User: The target is putative uridine kinase C227.14 from Schizosaccharomyces pombe: MALQVDAPDVSSYDELYNRAVELLKHQQRVLIGLAGGPGSGKSTLCAILAKAWNERFGSEIVKIIPMDGFHYSLEELDRFDNPEKARALRGAEWTFDADLFYSLVRLMKKITDRELYAPSFDHAIGDPVVDDICVEPKNRILIFEGNYLLLNKPPWSDACKLYDIKAYLPVEHSVARARVAHRHLVSGLCATEEEAIERTDRNDMINLTFVEKNMVTPDIVLQQLRLKTVKTSSL

The starting nanobody, numbered sequentially along its chain, is: QWQLVESGGGLVQAGGSLRLSCTASGFTFSRYYMGWYRQTAGNEREWVAFITWGGKTTYADSVKGRFTISRDNAKNTVYLQMNSLKPEDTAVYYCAAIPYEGDYDYWGQGTPVTVSS

The predicted pose of the binder on its target:
Amino acid sequence: MALQVDAPDVSSYDELYNRAVELLKHQQRVLIGLAGGPGSGKSTLCAILAKAWNERFGSEIVKIIPMDGFHYSLEELDRFDNPEKARALRGAEWTFDADLFYSLVRLMKKITDRELYAPSFDHAIGDPVVDDICVEPKNRILIFEGNYLLLNKPPWSDACKLYDIKAYLPVEHSVARARVAHRHLVSGLCATEEEAIERTDRNDMINLTFVEKNMVTPDIVLQQLRLKTVKTSSL
Amino acid sequence: QWQLVESGGGLVQAGGSLRLSCTASGFTFSRYYMGWYRQTAGNEREWVAFITWGGKTTYADSVKGRFTISRDNAKNTVYLQMNSLKPEDTAVYYCAAIPYEGDYDYWGQGTPVTVSS
């Protein structure tokens, strides 16, 4: 079923903010699961929202925890039954350590009075970095962001029960395809535009379709960033 | 099955030291945060120390500077080195895999520590 965006560009972002702030009146920590498929722009949107919300509060109340830190390492993928396939299809749901992700969501929900740590992903190394993101008690809003956060498959679906707000950022397939292919080229993962498009179609677009077909119903559907004006406009 | 087995407790005089061990089986130890908790009679379990899978540590204020948590992922073991022990440290000590500490079926029997004055 196709998701619709019915509101002005800022109204869904304001709705997300207002719901998070209302929850903060009653609980120490609010967890937001923000999903979007490859090429949706979810990381850019999360960075924009976190900056804007932290400025409004005058403190670092928001911390972003990307799912990409939960990639299995290359060494771990090499222990799979078919390591060549696992490396080639890295980014597919089964190449992430979903059980560890679920454990982290449970941890962050339960323990709010001390420093905790989450892994990140280092694109220069091409692998996760353990304990790279520090979550402090002052970080009362945690935005988990990634492809599979709303996936209707355990343990992702178990983590959904712990998010206070489930948000989804849809993207048109042609836009996603162009964004992802460009990223593969500029990152050096692919040497040519033709190779980048081929990889995108073989891997990332399959993953996008998988997410769209298999997600739980979000609480909020977010408006897409207008890419041609993002550099010159506000959130 | 998950198993956590604590050992190393005993009777020690104030100012002394003990090293507790907790050996785990039945799960992927290296991917879990581990913690030590303690309990005195008639009270709820109290968090003592916490170690991430990457080795970062956090301590309760009452033990900071005196206790050191560490882990050996190759042996599936977490340790608690307790120095400068005080009578107030007398308790049964438990380890747990975080966030599963609220599921008591996944705690061991504990290891008692008595600190005499």

All structures and binding changes here are computed predictions, not measurements.

Does the T58I, A97K, E101P variant enhance binding to the target?

Advisor: No, predicted binding is essentially unaltered, so the starting design remains the incumbent. It has no reliable pose to compare contacts against. In the variant, Ile58 in CDR2 rests against target Tyr117, while Lys97 and Pro101 in CDR3 make no lasting contact.

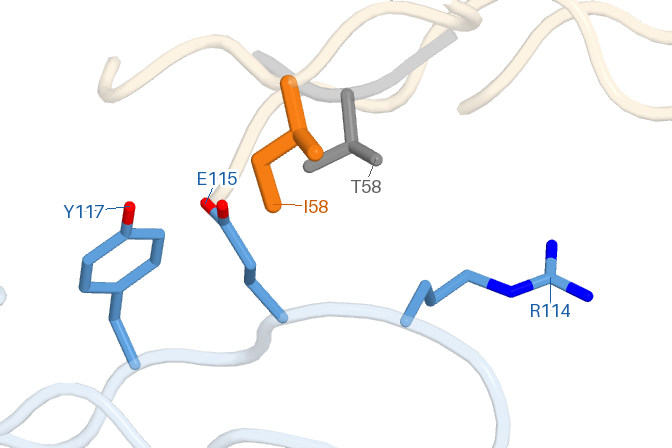
T58I is shown beside target Arg114, Glu115 and Tyr117, with the old side chain gray, the new one orange and target residues blue. Dashes in these pictures mark polar contacts in a single prediction; some don't hold up in repeat predictions, and the text doesn't count them.

User: After S30R and I98V, how well does this binder bind?

Advisor: Probably better than before, and this variant becomes the incumbent. A pose emerges in which Arg30 in CDR1 forms a salt bridge with target Glu76, and Val98 in CDR3 grazes target Leu107 and Ile111. Either substitution could be responsible.

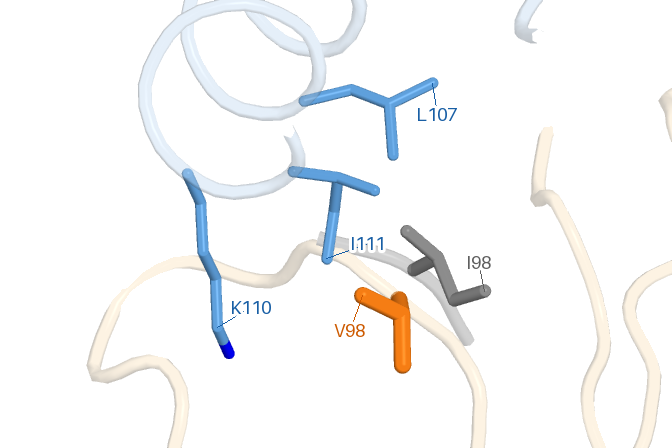
I98V is shown with target Leu107, Lys110 and Ile111.

User: Assuming the R31H, T52Y, T58Y, D103I variant were built, would it beat the incumbent?

Advisor: Probably not; it would fall far short. In the incumbent, binder Arg31 pairs with target Glu76 and Asp97, and binder Thr52 lies against target Tyr117 and hydrogen-bonds to Asp131. Binder Thr58 skims target Arg114 and Glu115, while binder Asp103 has no stable partner. The variant has no dependable pose. Lost charge at 31 or crowding at 52 could explain this, but neither is isolated.

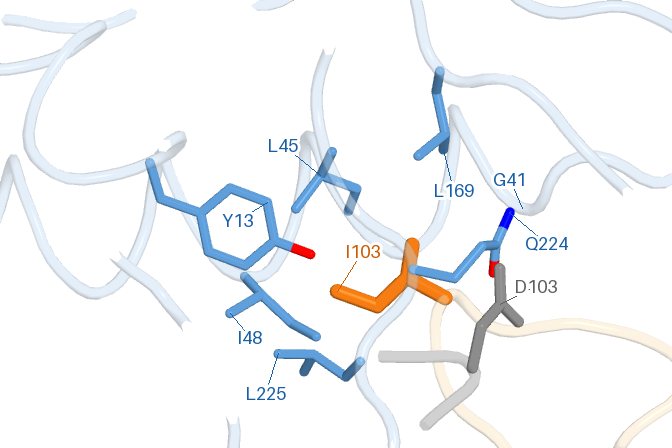
D103I is shown, with the old binder overlaid on the new pose, among target Tyr13, Gly41, Leu45, Ile48, Leu169, Gln224 and Leu225.

User: Are W53I, K56L, V98G and P99H expected to increase affinity?

Advisor: No; a large decrease is expected, and the incumbent stays. Its Trp53 nestles against target Leu100, Leu104 and Pro119, and its Lys56 against target Tyr117 and Asp131. Its Val98 brushes target Leu107 and Ile111, and its Pro99 meets target Arg106 and Leu107. The variant cannot be placed reliably, perhaps because smaller side chains at 53 and 98 cover too little of this hydrophobic surface.

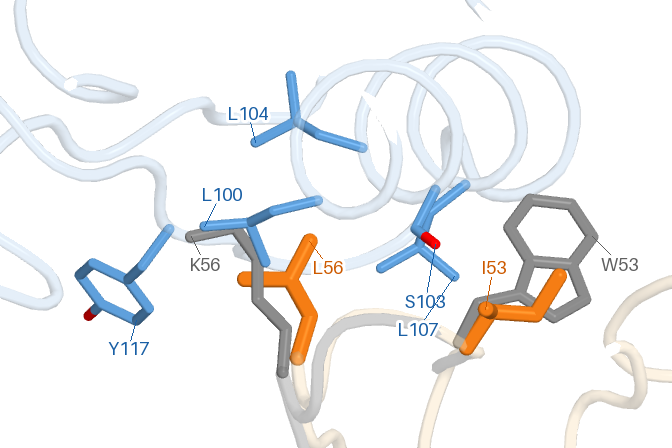
K56L and W53I are shown, with the old binder overlaid on the new pose, near target Leu100, Ser103, Leu104, Leu107 and Tyr117.

User: Is this binder improved by R30S, T58I, V98I and E101P?

Advisor: It appears so, by a large predicted margin, making this the new incumbent. Binder Ser30 gives up the salt bridge to target Glu76, and position 101 still has no steady partner. However, glancing contacts become firmer: binder Ile58 sits against target Glu115 and Tyr117, and binder Ile98 against target Leu107. Fuller nonpolar packing plausibly helps.

This design differs from the first variant only in having Ala97 instead of lysine, so Lys97 seems to cancel the benefit there.

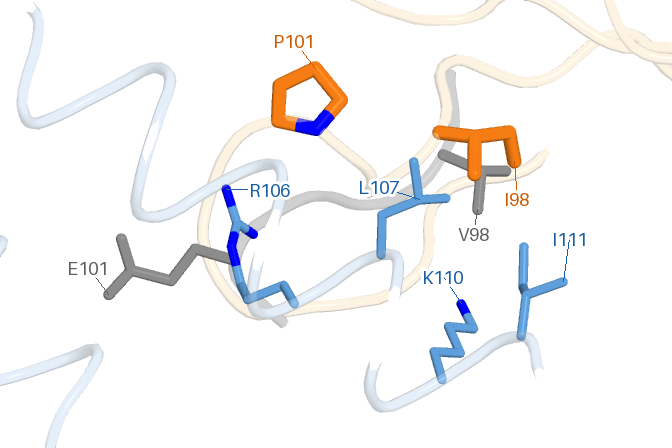
V98I and E101P are shown with target Arg106, Leu107, Lys110 and Ile111.

User: Does the I58T, I98V variant enhance binding?

Advisor: No, it reduces predicted binding, so both isoleucines stay. Binder Thr58 loses target Tyr117 and only skims Glu115, while binder Val98 trades close contact with target Leu107 for a light touch on Leu107 and Ile111. The smaller side chains probably fill the interface less well, though their separate effects are unknown.

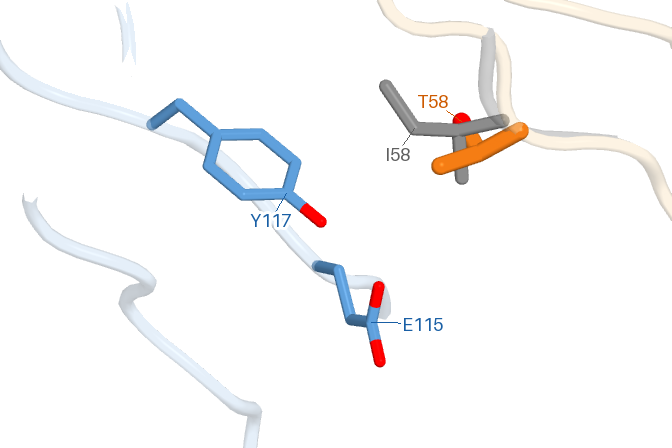
I58T is shown with target Glu115 and Tyr117.

User: After F50W and Y100E, how well does this binder bind?

Advisor: Probably less well than before, and the pair is not kept. Trp50 in CDR2 meets target Ile111, Arg114 and Leu116, as phenylalanine does. Glu100 in CDR3 retains the backbone hydrogen bond to target Arg106 and adds a salt bridge to Lys110. Binder Arg31 and Trp53 also gain contacts, so the contacts do not explain the decline. The bulkier ring at 50 may fit less comfortably.

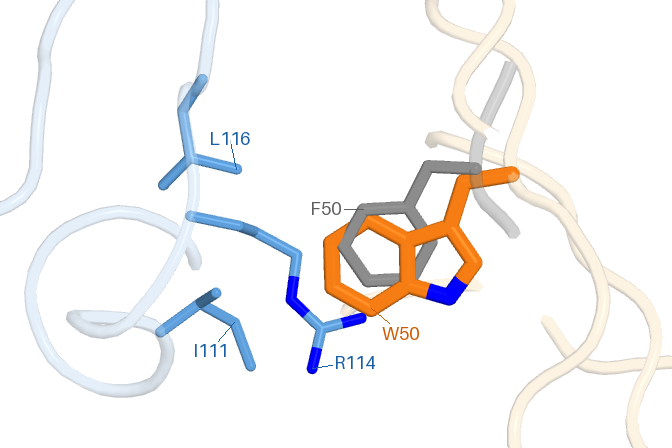
F50W is shown with target Ile111, Arg114 and Leu116.

User: Assuming the Y104S variant were built, would it beat the incumbent?

Advisor: Probably not; they'd be even, so the binder keeps Tyr104. Neither side chain at this CDR3 position steadily touches the target, which may be why removing the ring matters little.

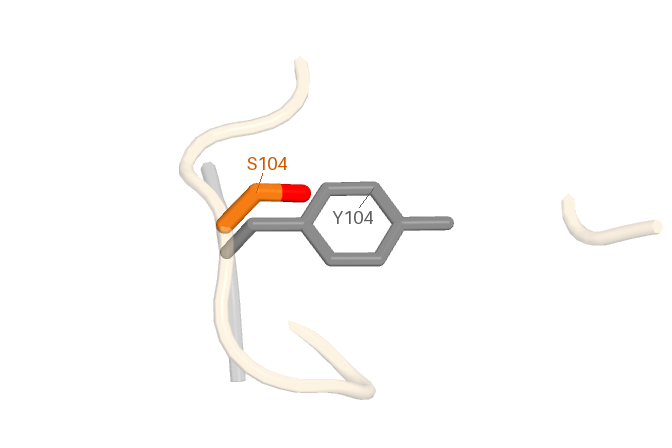
Y104S is shown, with no target residue near enough to draw.

User: Are Y100E and D103E expected to increase affinity?

Advisor: Yes, an increase is expected, and both join the incumbent. Binder Glu100 again keeps the backbone hydrogen bond to target Arg106 and gains a salt bridge to Lys110, which neutral tyrosine cannot form. Binder Glu103 loses aspartate's faint contacts with target Tyr102 and Arg106. Charge pairing with this helix is a likely explanation, though not isolated, and it casts further suspicion on F50W in the earlier pair.

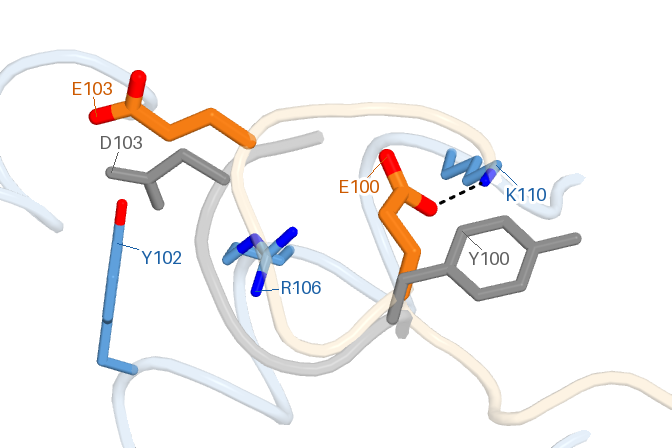
Y100E and D103E are shown with target Tyr102, Arg106 and Lys110.

User: Is this binder improved by I98W?

Advisor: It appears not; predicted binding worsens, and the binder keeps Ile98. Tryptophan lies against target Lys110 and Ile111 instead of Leu107. Binder Pro99 gains contact with target Ser103, and binder Asp105 pairs with target Lys110, but binder Thr52 loses its packing against target Tyr117 and Asp131. The large ring may shift the binder at CDR2's expense.

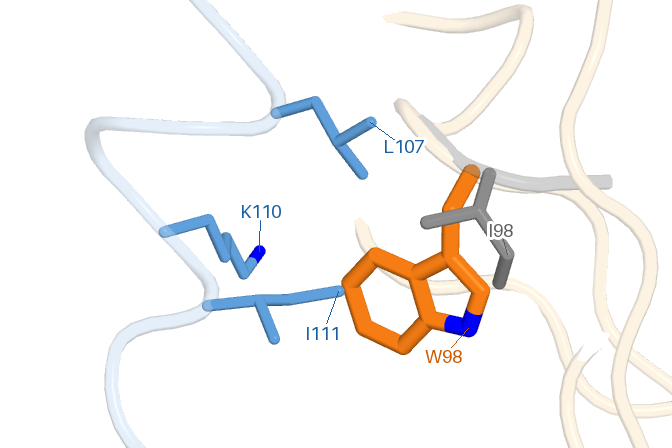
I98W is shown with target Leu107, Lys110 and Ile111.

User: Does the S30R, A97T, E103D variant enhance binding?

Advisor: No, it sharply reduces predicted binding, and the incumbent stands. None of these positions holds a steady target contact before or after. Elsewhere, target Leu107 passes from binder Ile98 to Pro99, and binder Trp53 reaches target Pro119. That suggests a CDR3 rearrangement, but the contacts do not identify its cause.

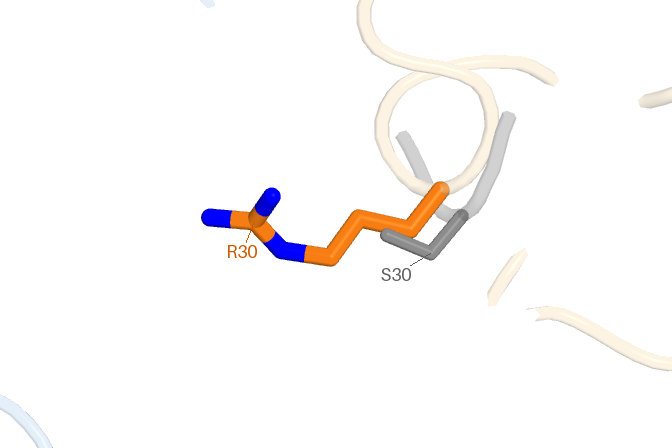
S30R is shown, with no target residue within drawing range.

User: After K56R, how well does this binder bind?

Advisor: Probably about as well as before, so the binder keeps Lys56. Both long, positive side chains lie against target Tyr117, and arginine replaces packing against target Asp131 with a hydrogen bond to its backbone. Binder Pro99 and Asp105 gain contacts while binder Thr52 loses target Tyr117, so the changes may cancel.

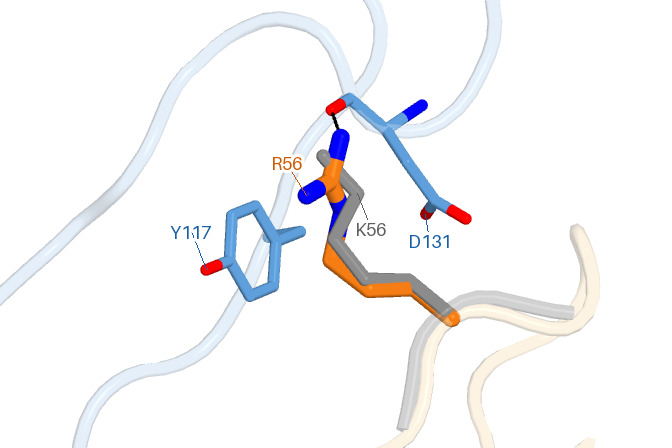
K56R is shown with target Tyr117 and Asp131.

User: Assuming the I58Q variant were built, would it beat the incumbent?

Advisor: Probably not; it would fall far short, so the binder keeps Ile58. Glutamine exchanges packing against target Glu115 and Tyr117 for a hydrogen bond to the Glu115 backbone. Binder Phe50 loses target Ile111, and binder Thr52 loses packing against target Tyr117 and Asp131, although binder Trp53 and Pro99 gain contacts. A branched, nonpolar side chain at 58 appears to help seat CDR2.

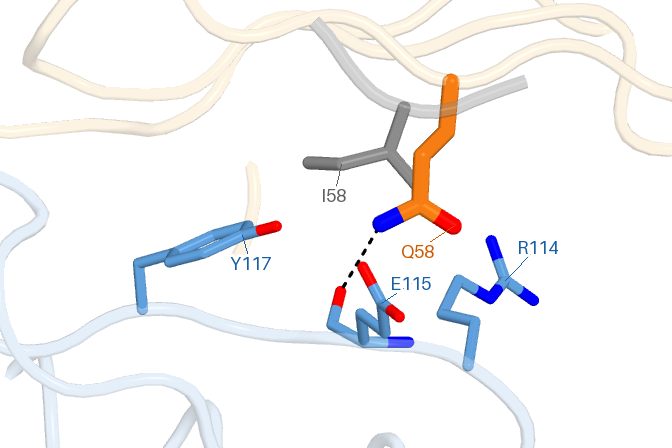
I58Q is shown with target Arg114, Glu115 and Tyr117.

User: Are S30R and E103D expected to increase affinity?

Advisor: No; no real change is expected, and the incumbent stays. Binder Arg30 brushes target Glu76, and binder Asp103 forms a salt bridge with target Arg106, where neither position previously has a steady partner. These contacts bring no evident net benefit. The much poorer S30R, A97T, E103D variant differs only by A97T, which implicates threonine, perhaps through crowding at the base of CDR3.

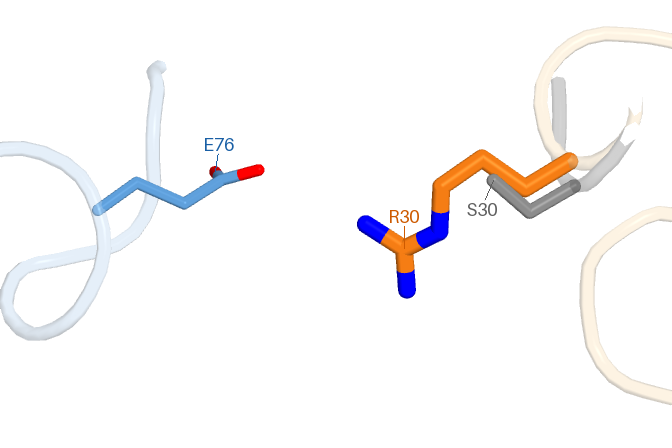
S30R is shown with target Glu76.

User: Which design is best overall, and what does this target want from a binder?

Advisor: The best carries T58I, Y100E, E101P and D103E, has a confidently modelled interface, and is predicted to bind far better than the start: QWQLVESGGGLVQAGGSLRLSCTASGFTFSRYYMGWYRQTAGNEREWVAFITWGGKTIYADSVKGRFTISRDNAKNTVYLQMNSLKPEDTAVYYCAAIPEPGEYDYWGQGTPVTVSS

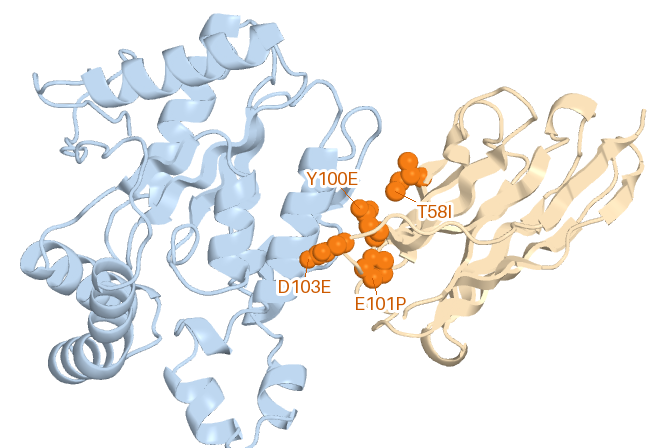
The final complex is shown with the target pale blue, the binder pale orange and side chains that differ from the start as orange spheres.

The predictions favor a hydrophobic center with well-fitted side chains. Binder Ile58 lies against target Tyr117, and binder Ile98 against target Leu107. Binder aromatics Tyr33, Phe50 and Trp53 cover the target's Leu100, Leu104, Leu107, Ile111 and Leu116, flanked by binder Trp47 and Pro99, though none of these five is tested alone.

Around that center they favor complementary polar groups: binder Glu100 opposite target Lys110, binder Arg31 opposite target Asp97, and hydrogen bonds from binder Thr52 and the Gly54 backbone to target Asp131. Binder position 56 accepts lysine or arginine, and 104 tolerates serine.

They disfavor glutamine at binder position 58, tryptophan at 98 and probably at 50, and shrinking both isoleucines together. They also favor keeping binder Ala97 small: it has no steady target contact, yet both lysine and threonine there weaken predicted binding.